# Design review: a nanobody against an IS110-like transposase protein

The target is the transposase IS110-like N-terminal domain-containing protein from Pseudomonadota.

Target sequence: MIDITNNSKNLTLVAIDIAKKSHDALIQFANGHSVQMKIENSLQGYQRLWVECCKHPSVVRIGFEPTADYHRNVAYWFQQQGAQCHLVSSLSCARAREMLYQTWDKNDRKDTSVIMYLLNQGISRPFFDPLVHQTGLPRLC

Starting nanobody, numbered sequentially along the chain: EVQLVESGGGLVQAGESLRLSCAASGSILSALLLGWYRQPPGKQREGVAAILLDGSLKYAESVKGRFAISKANAKNTVYLQMNSLRPEDTAVYYCKVIKGGKTYWGQGTQVTVSS

Predicted structure:
């Protein structure tokens, strides 16, 4: 059993680029391995992502940019699984994108690397869906 | 804490090749960015090539087709293969790693390309 109350190093970070029909997800496990995957905006898609996140026991923190209301379904479902959901602002994403890609990338599209950078920097805010009952402590998956 | 040591620089003639290595004191597996930057004489440091955590590669337009970035996770080492070198590639080349919310730089290695 991992003692999550004494070891914040056991986080799995998930950056999700939320869209209408599908999402790009980048998973960074505490052991340093990473996985990129695309999921449908559906229960089956969310389940596929969650199965991947749980391959290494840890607390899961999921970050995303607010995207109209599309992010709420993602947040609702994953918070029910025990994940911590975090918002990254569009302004922070724009600033991080310029810092990361200033001299290389002429494309101004969102990507999971920008969100992952912000999660690693701690530049995010907890997001709580008011319809999700929480018991306080994060659960391992 | 990650320490980075570049090697492989030197003096070469235009058209020749060099391979730079960047040895990291710790694992590069979780790095968000592994990259090479260069500072030409009297100019600002500029990006050359990078590997991102999602596996994508980035190159400066001036080096596309001539330079190739790669890594060996087991050796905690990042490489830059530089082919068809030009005098304009003359610079101090620096390794950069972004990991754990922190940015790390090497001390640099000089590459000089004579015509």
């Amino acid at each position: 059993m991992i003692d999550i109350t004494n070891n914040s190093k056991n986080l799995t970070l998930v950056a999700i680029d939320i869209a209408k029909k599908s999402h790009d997800a980048l998973i960074q496990f505490a052991n340093g391995h990473s996985v990129q995957m695309k999921i449908e905006n559906s229960l089956q898609g969310y389940q596929r992502l969650w199965v991947e996140c749980c391959k290494h026991p840890s607390v899961v923190r999921i970050g995303f940019e607010p995207t109209a209301d599309y992010h709420r379904n993602v947040a609702y479902w994953f918070q029910q699984q025990g994940a911590q959901c975090h918002l990254v602002s569009s302004l922070s994403c724009a600033r991080a994108r310029e810092m990361l890609y200033q001299t290389w990338d002429k494309n101004d599209r969102k990507d999971t690397s920008v969100i992952m950078y912000l999660l690693n920097q701690g530049i995010s805010r907890p997001f709580f869906d008011p319809l999700v009952h929480q018991t306080g402590l994060p659960r391992l998956c | 804490e990650v320490q980075l040591v570049e090697s492989g620089g030197g003096l070469v003639q235009a058209g020749e090749s060099l391979r730079l290595s960047c040895a990291a004191s710790g694992s590069i597996l979780s790095a968000l960015l592994l990259g090479w930057y260069r500072q030409p004489p009297g100019k600002q440091r500029e990006g050359v090539a990078a590997i991102l955590l999602d596996g994508s590669l980035k190159y400066a337009e001036s080096v596309k087709g001539r330079f190739a970035i790669s890594k060996a996770n087991a050796k905690n080492t990042v490489y830059l293969q530089m082919n068809s070198l030009r005098p304009e590639d003359t610079a101090v080349y620096y390794c950069k790693v972004i990991k754990g919310g922190k940015t790390y730089w090497g001390q640099g290695t000089q590459v000089t390309v004579s015509s």

All structures here, and the effect of every substitution, come from computational prediction and have not been measured.

## Round 1

L29S + L32H + G100N is predicted to diminish binding sharply. In the starting binder's CDR1, L29 rests against target G32 and H33, and L32 against the helical target residues M116 and Y117. Binder G100, in CDR3, has no steady partner. The variant cannot be placed reliably on the target. Trading two leucines for polar residues may remove needed packing, but the three effects cannot be separated.

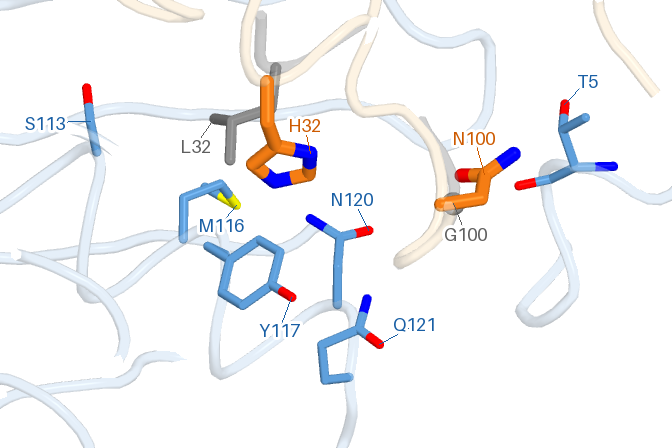
L32H and G100N near target M116, Y117, N120 and Q121, with old side chains in gray, new ones in orange and target residues in blue. These views use one predicted model apiece and draw its polar contacts as dashes; the discussion ignores those that don't recur across predictions.

## Round 2

L29E + K58F + G101S is also predicted to diminish binding, so the starting design stays. Binder E29 hydrogen-bonds to target H33 but no longer packs against G32. In CDR2, F58 still meets target Y101 and W104 and reaches D108, but cannot form the lysine's salt bridge to D105. Binder S101 settles against target Q121. The lost charge pair and reduced CDR1 packing may outweigh new hydrogen bonds, including those to target S113 and Q121.

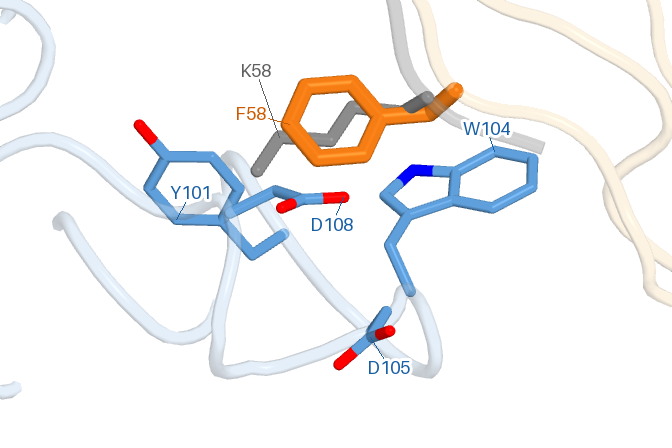
K58F beside target Y101, W104, D105 and D108.

## Round 3

S30G is predicted to boost binding and becomes part of the best design so far. This CDR1 position keeps its backbone hydrogen bond to target Q28, while its packing against target G32 becomes a hydrogen bond between the two backbones. Glycine is flexible and has no side chain, which probably lets the loop fit more closely against the target strand.

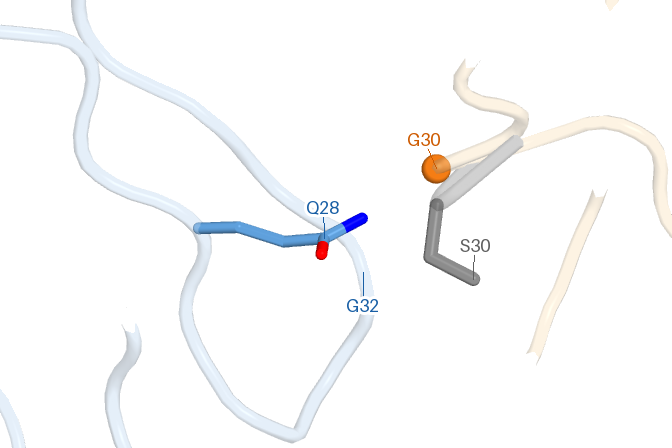
S30G next to target Q28 and G32.

## Round 4

Enlarging a CDR1 side chain with L32F is predicted to diminish binding. The ring retains the leucine's contacts with target M116 and Y117 and adds L100 and N120. However, binder G30 loses its bond to target G32, and binder L53 stops packing against target Q28 and S34. The extra bulk appears to gain helix contact at the expense of the fit along the strands.

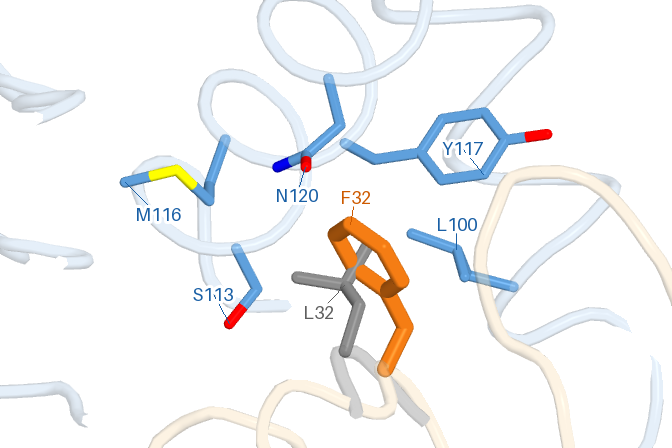
L32F among target L100, M116, Y117 and N120.

## Round 5

D54T leaves predicted binding about the same and is not kept. In CDR2, threonine preserves the aspartate's contact with target L26 and adds Q36, while binder K58 loses a salt bridge to target D108. The gain and the loss may cancel.

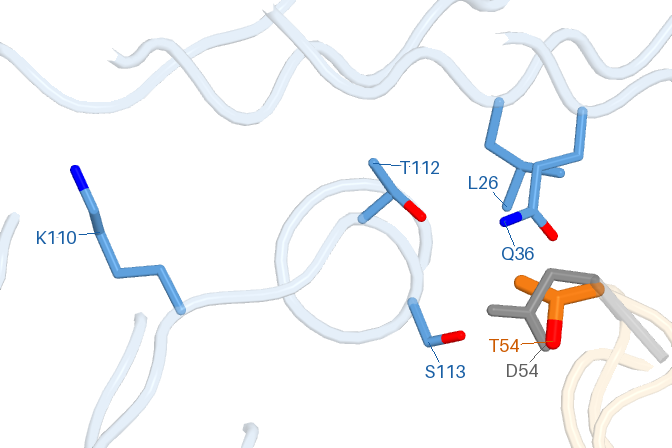
D54T with target L26, Q36, K110 and S113.

## Round 6

A50M is predicted to boost binding and is carried forward alongside S30G. Alanine at this CDR2 position reaches only target W104, whereas methionine touches both Y101 and W104. Its long, flexible, nonpolar side chain plausibly fills space beside the two aromatic rings. The gain comes even though binder K58 loses its salt bridge to target D108.

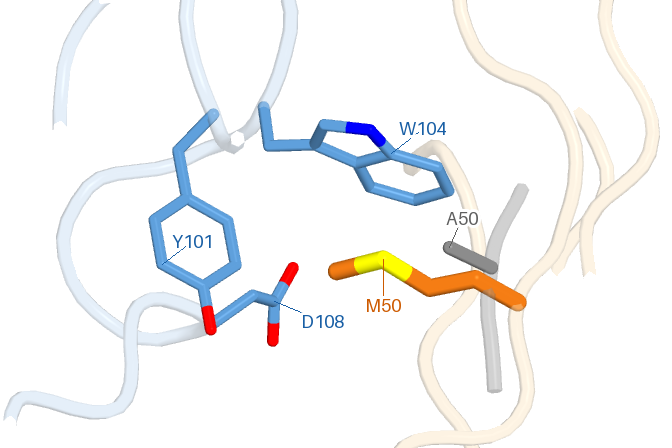
A50M beside target Y101, W104 and D108.

## Round 7

Reworking CDR3 with I98N + G100Y + G101Y is predicted to diminish binding greatly. Binder residue 98 leaves target Y117 for L100. The new tyrosines lie against target N120 and Q121, but the backbone hydrogen bond from binder G101 to Q121 disappears. Losing a nonpolar contact and two flexible glycines could each contribute.

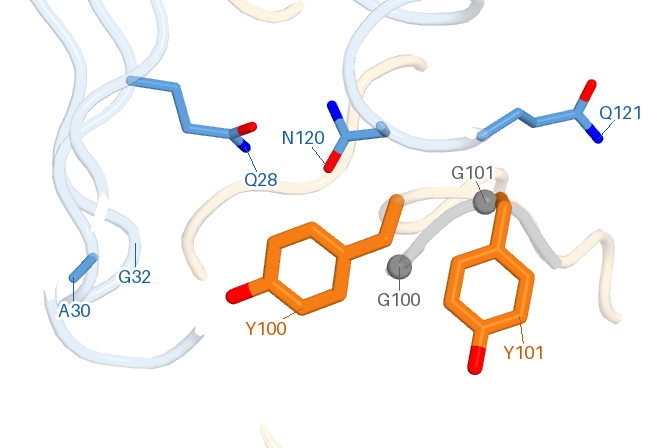
G100Y and G101Y near target Q28, N120 and Q121.

## Round 8

On its own, I98W is predicted to diminish binding severely. Tryptophan keeps the isoleucine's contact with target Y117 and adds L100, so the contacts do not explain the drop. One possibility is that the large, rigid ring fits poorly against these helical residues.

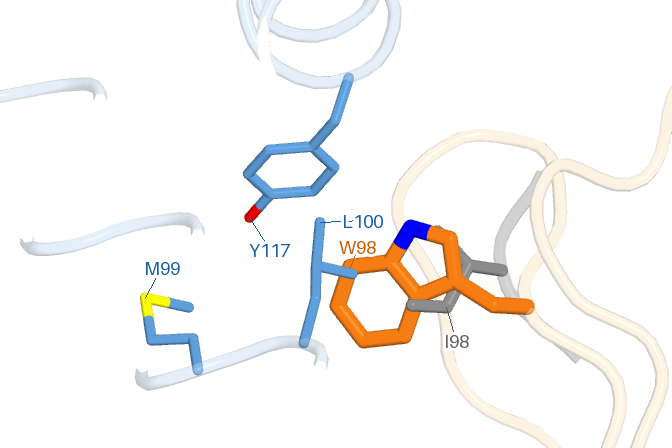
I98W with target M99, L100 and Y117.

## Round 9

G30S + L33F + M50A is predicted to diminish binding by a wide margin. Binder S30 retains the backbone bond to target Q28. F33 presses against target L100 and W104, where leucine only grazed L100, and binder A50 gives up target Y101. Because this combination reverses both earlier gains, the phenylalanine cannot be judged by itself.

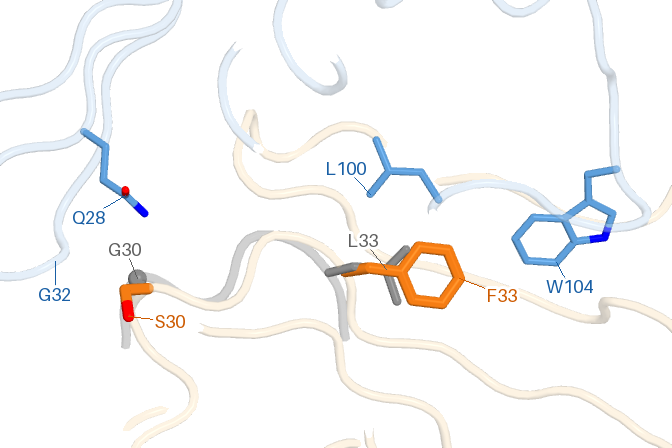
G30S and L33F with target Q28, G32, L100 and W104.

## Round 10

With L29F + G30R + D54T, binding is predicted to diminish steeply. No dependable arrangement of the complex emerges. Beforehand, binder L29 lies against target G32 and H33, G30 bonds to target Q28, and D54 touches target Q36 and forms a salt bridge with K110. D54T was neutral on an earlier design, so crowding from the two bulky CDR1 residues is the likelier cause.

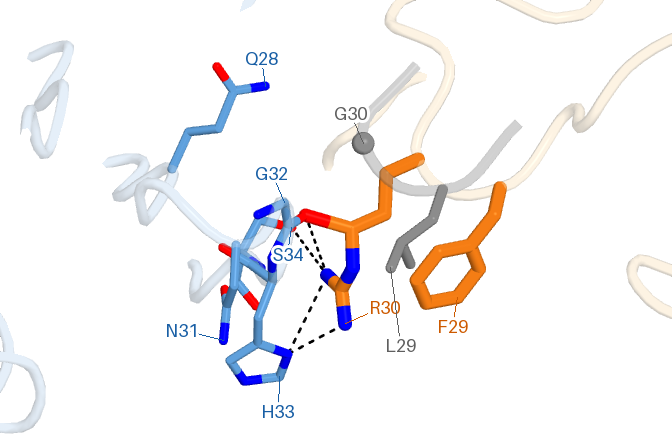
L29F and G30R near target Q28, N31, G32 and H33.

## Round 11

The single substitution L33D is predicted to diminish binding drastically. Binder L33 only brushes target L100, yet the aspartate variant has no reliable placement on the target. A charge may be costly in these nonpolar surroundings, or the leucine may support the shape of the binder's own loops. A residue with little direct contact can still matter.

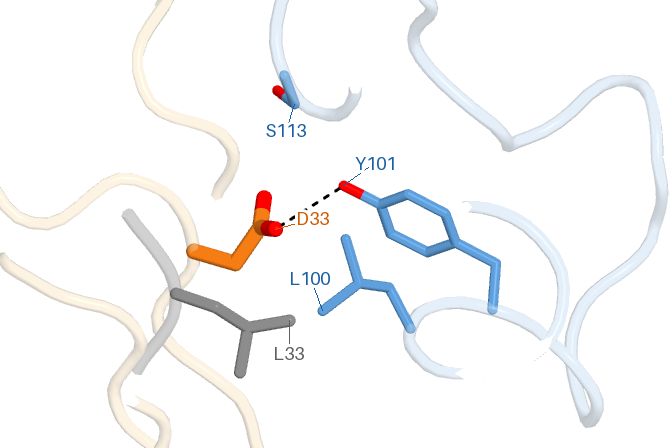
L33D near target L100, Y101 and S113.

## Round 12

In CDR2, L52I + L53N + D54E is predicted to diminish binding strongly. Binder I52 makes only glancing contacts where leucine packed against target K110. N53 keeps target L26 and gains Q36 and a hydrogen bond to S113, but loses Q28 and S34, including the backbone bond to S34. Binder E54 retains the negative charge but not the salt bridge to target K110. Together, these changes suggest that the loop depends on side-chain length and shape.

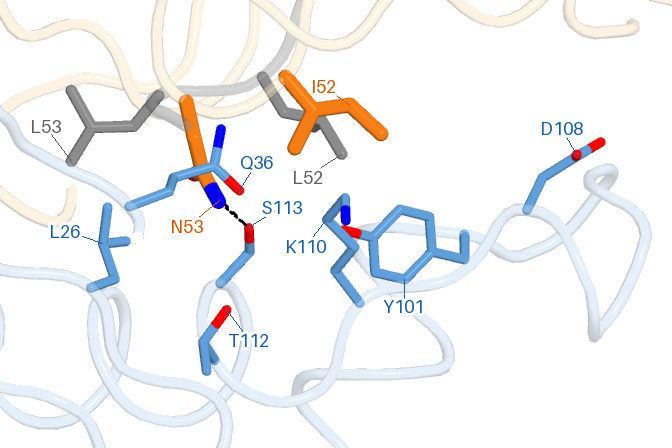
L52I and L53N among target L26, Q36, Y101, K110 and S113.

## Round 13

Predicted binding is essentially unchanged by G101N, so the glycine stays. Asparagine packs against target Q121 in place of the glycine's backbone hydrogen bond, and neighboring binder G100 takes over that bond. Binder L32 meanwhile exchanges target M116 for N120. The loops seem able to compensate for this substitution.

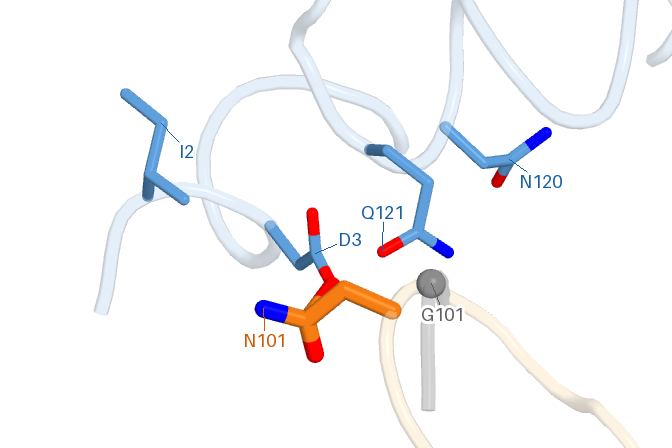
G101N beside target N120 and Q121.

## Round 14

L53Q + K102R + T103D is predicted to boost binding, and all three substitutions join the best design so far. Binder Q53 packs against target L26 and S34 as leucine did, and hydrogen-bonds to Q28 and S34, so its amide seems suited to this partly polar strand surface. In CDR3, D103 gains a hydrogen bond to target Y117, where threonine had no lasting contact. Binder residue 102 has no steady partner before or after, and G30 loses its bond to target Q28. Either Q53 or D103 could account for the gain, and this round isolates neither.

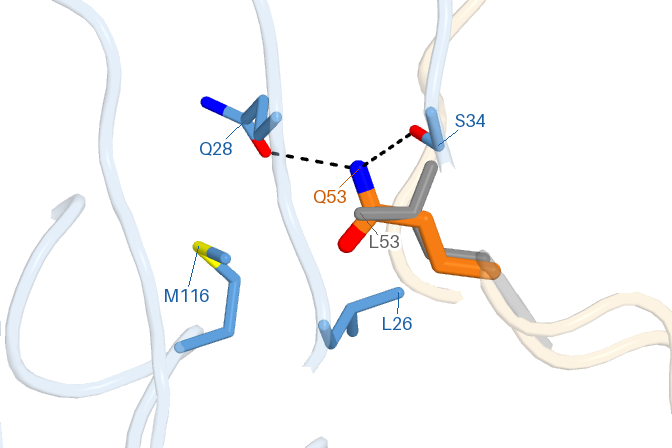
L53Q with target L26, Q28, S34 and M116.

## Round 15

L32H, now tried alone, is predicted to diminish binding. In the best design so far, binder L32 nestles among target L100, S113, M116 and Y117, whereas histidine touches only Y117 and N120. The hydrogen bonds from binder framework residues Y37 and G47 to target W104 and T103 also vanish, although new polar contacts form with target S113 and D105. As with phenylalanine, a flat ring seems to suit this site less well than leucine does.

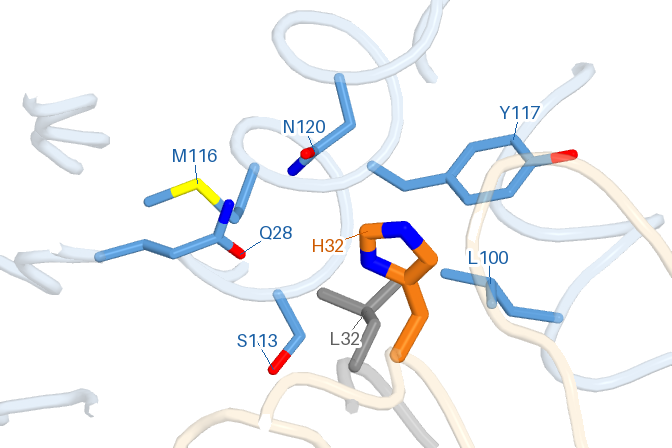
L32H among target L100, S113, M116, Y117 and N120.

## Round 16

Q53I is predicted to diminish binding substantially. Isoleucine still lies against target L26 and S34, but the hydrogen bonds to Q28 and S34 are gone. Binder G30 regains its bond to target Q28, while both framework hydrogen bonds and the contact between binder L52 and target K110 are lost. This supports a role for the glutamine's amide, though isoleucine's branching near the backbone may also hurt.

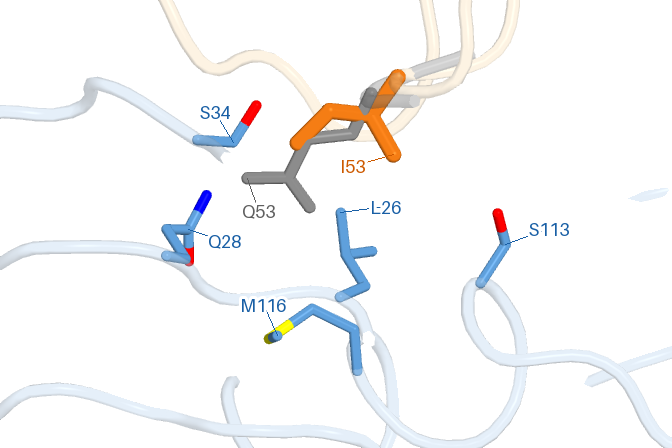
Q53I beside target L26, Q28 and S34.

## The final design

The best design overall comes from round 14 and carries S30G + A50M + L53Q + K102R + T103D. It is predicted to bind far better than the starting nanobody, and its interface is modelled with confidence.

Final sequence: EVQLVESGGGLVQAGESLRLSCAASGSILGALLLGWYRQPPGKQREGVAMILQDGSLKYAESVKGRFAISKANAKNTVYLQMNSLRPEDTAVYYCKVIKGGRDYWGQGTQVTVSS

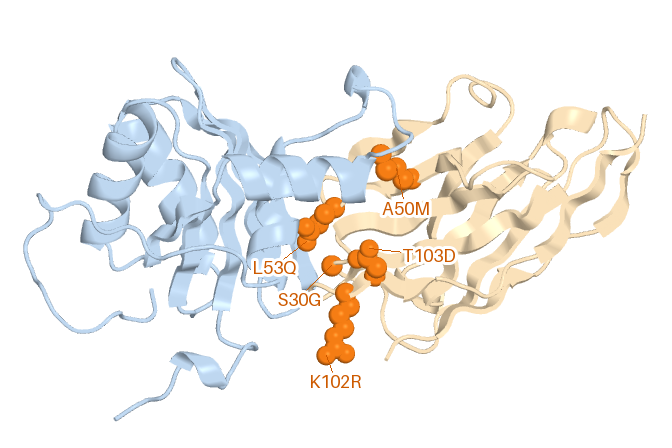
The whole final complex, with the target in pale blue, the binder in pale orange and the side chains that differ from the start as orange spheres.

## What this target wants from a binder

Along the target's strands, the predictions favor a close backbone fit and hydrogen bonding. Binder G30 bonds to target G32, with L29 packing alongside, and Q53 combines packing with bonds to target Q28 and S34. Binder L52 and D54 both engage target K110, although threonine at 54 was tolerated on an earlier design.

Against the target's helices and its W104 loop, the predictions favor medium-sized, nonaromatic hydrophobic side chains: binder L32 at target M116 and Y117, I98 at target Y117, and M50 at target Y101 and W104. Hydrogen bonds from binder Y37, G47, G101 and D103 supplement this packing.

The single substitutions argue against phenylalanine or histidine at binder position 32, aspartate at 33, isoleucine at 53 and tryptophan at 98. Bulky residues at 29 and 30, or at 100 and 101, are also suspect, though they were tried only in combination. Added contact is not enough by itself: the predictions favor side chains that fit one patch while preserving the fit at the others.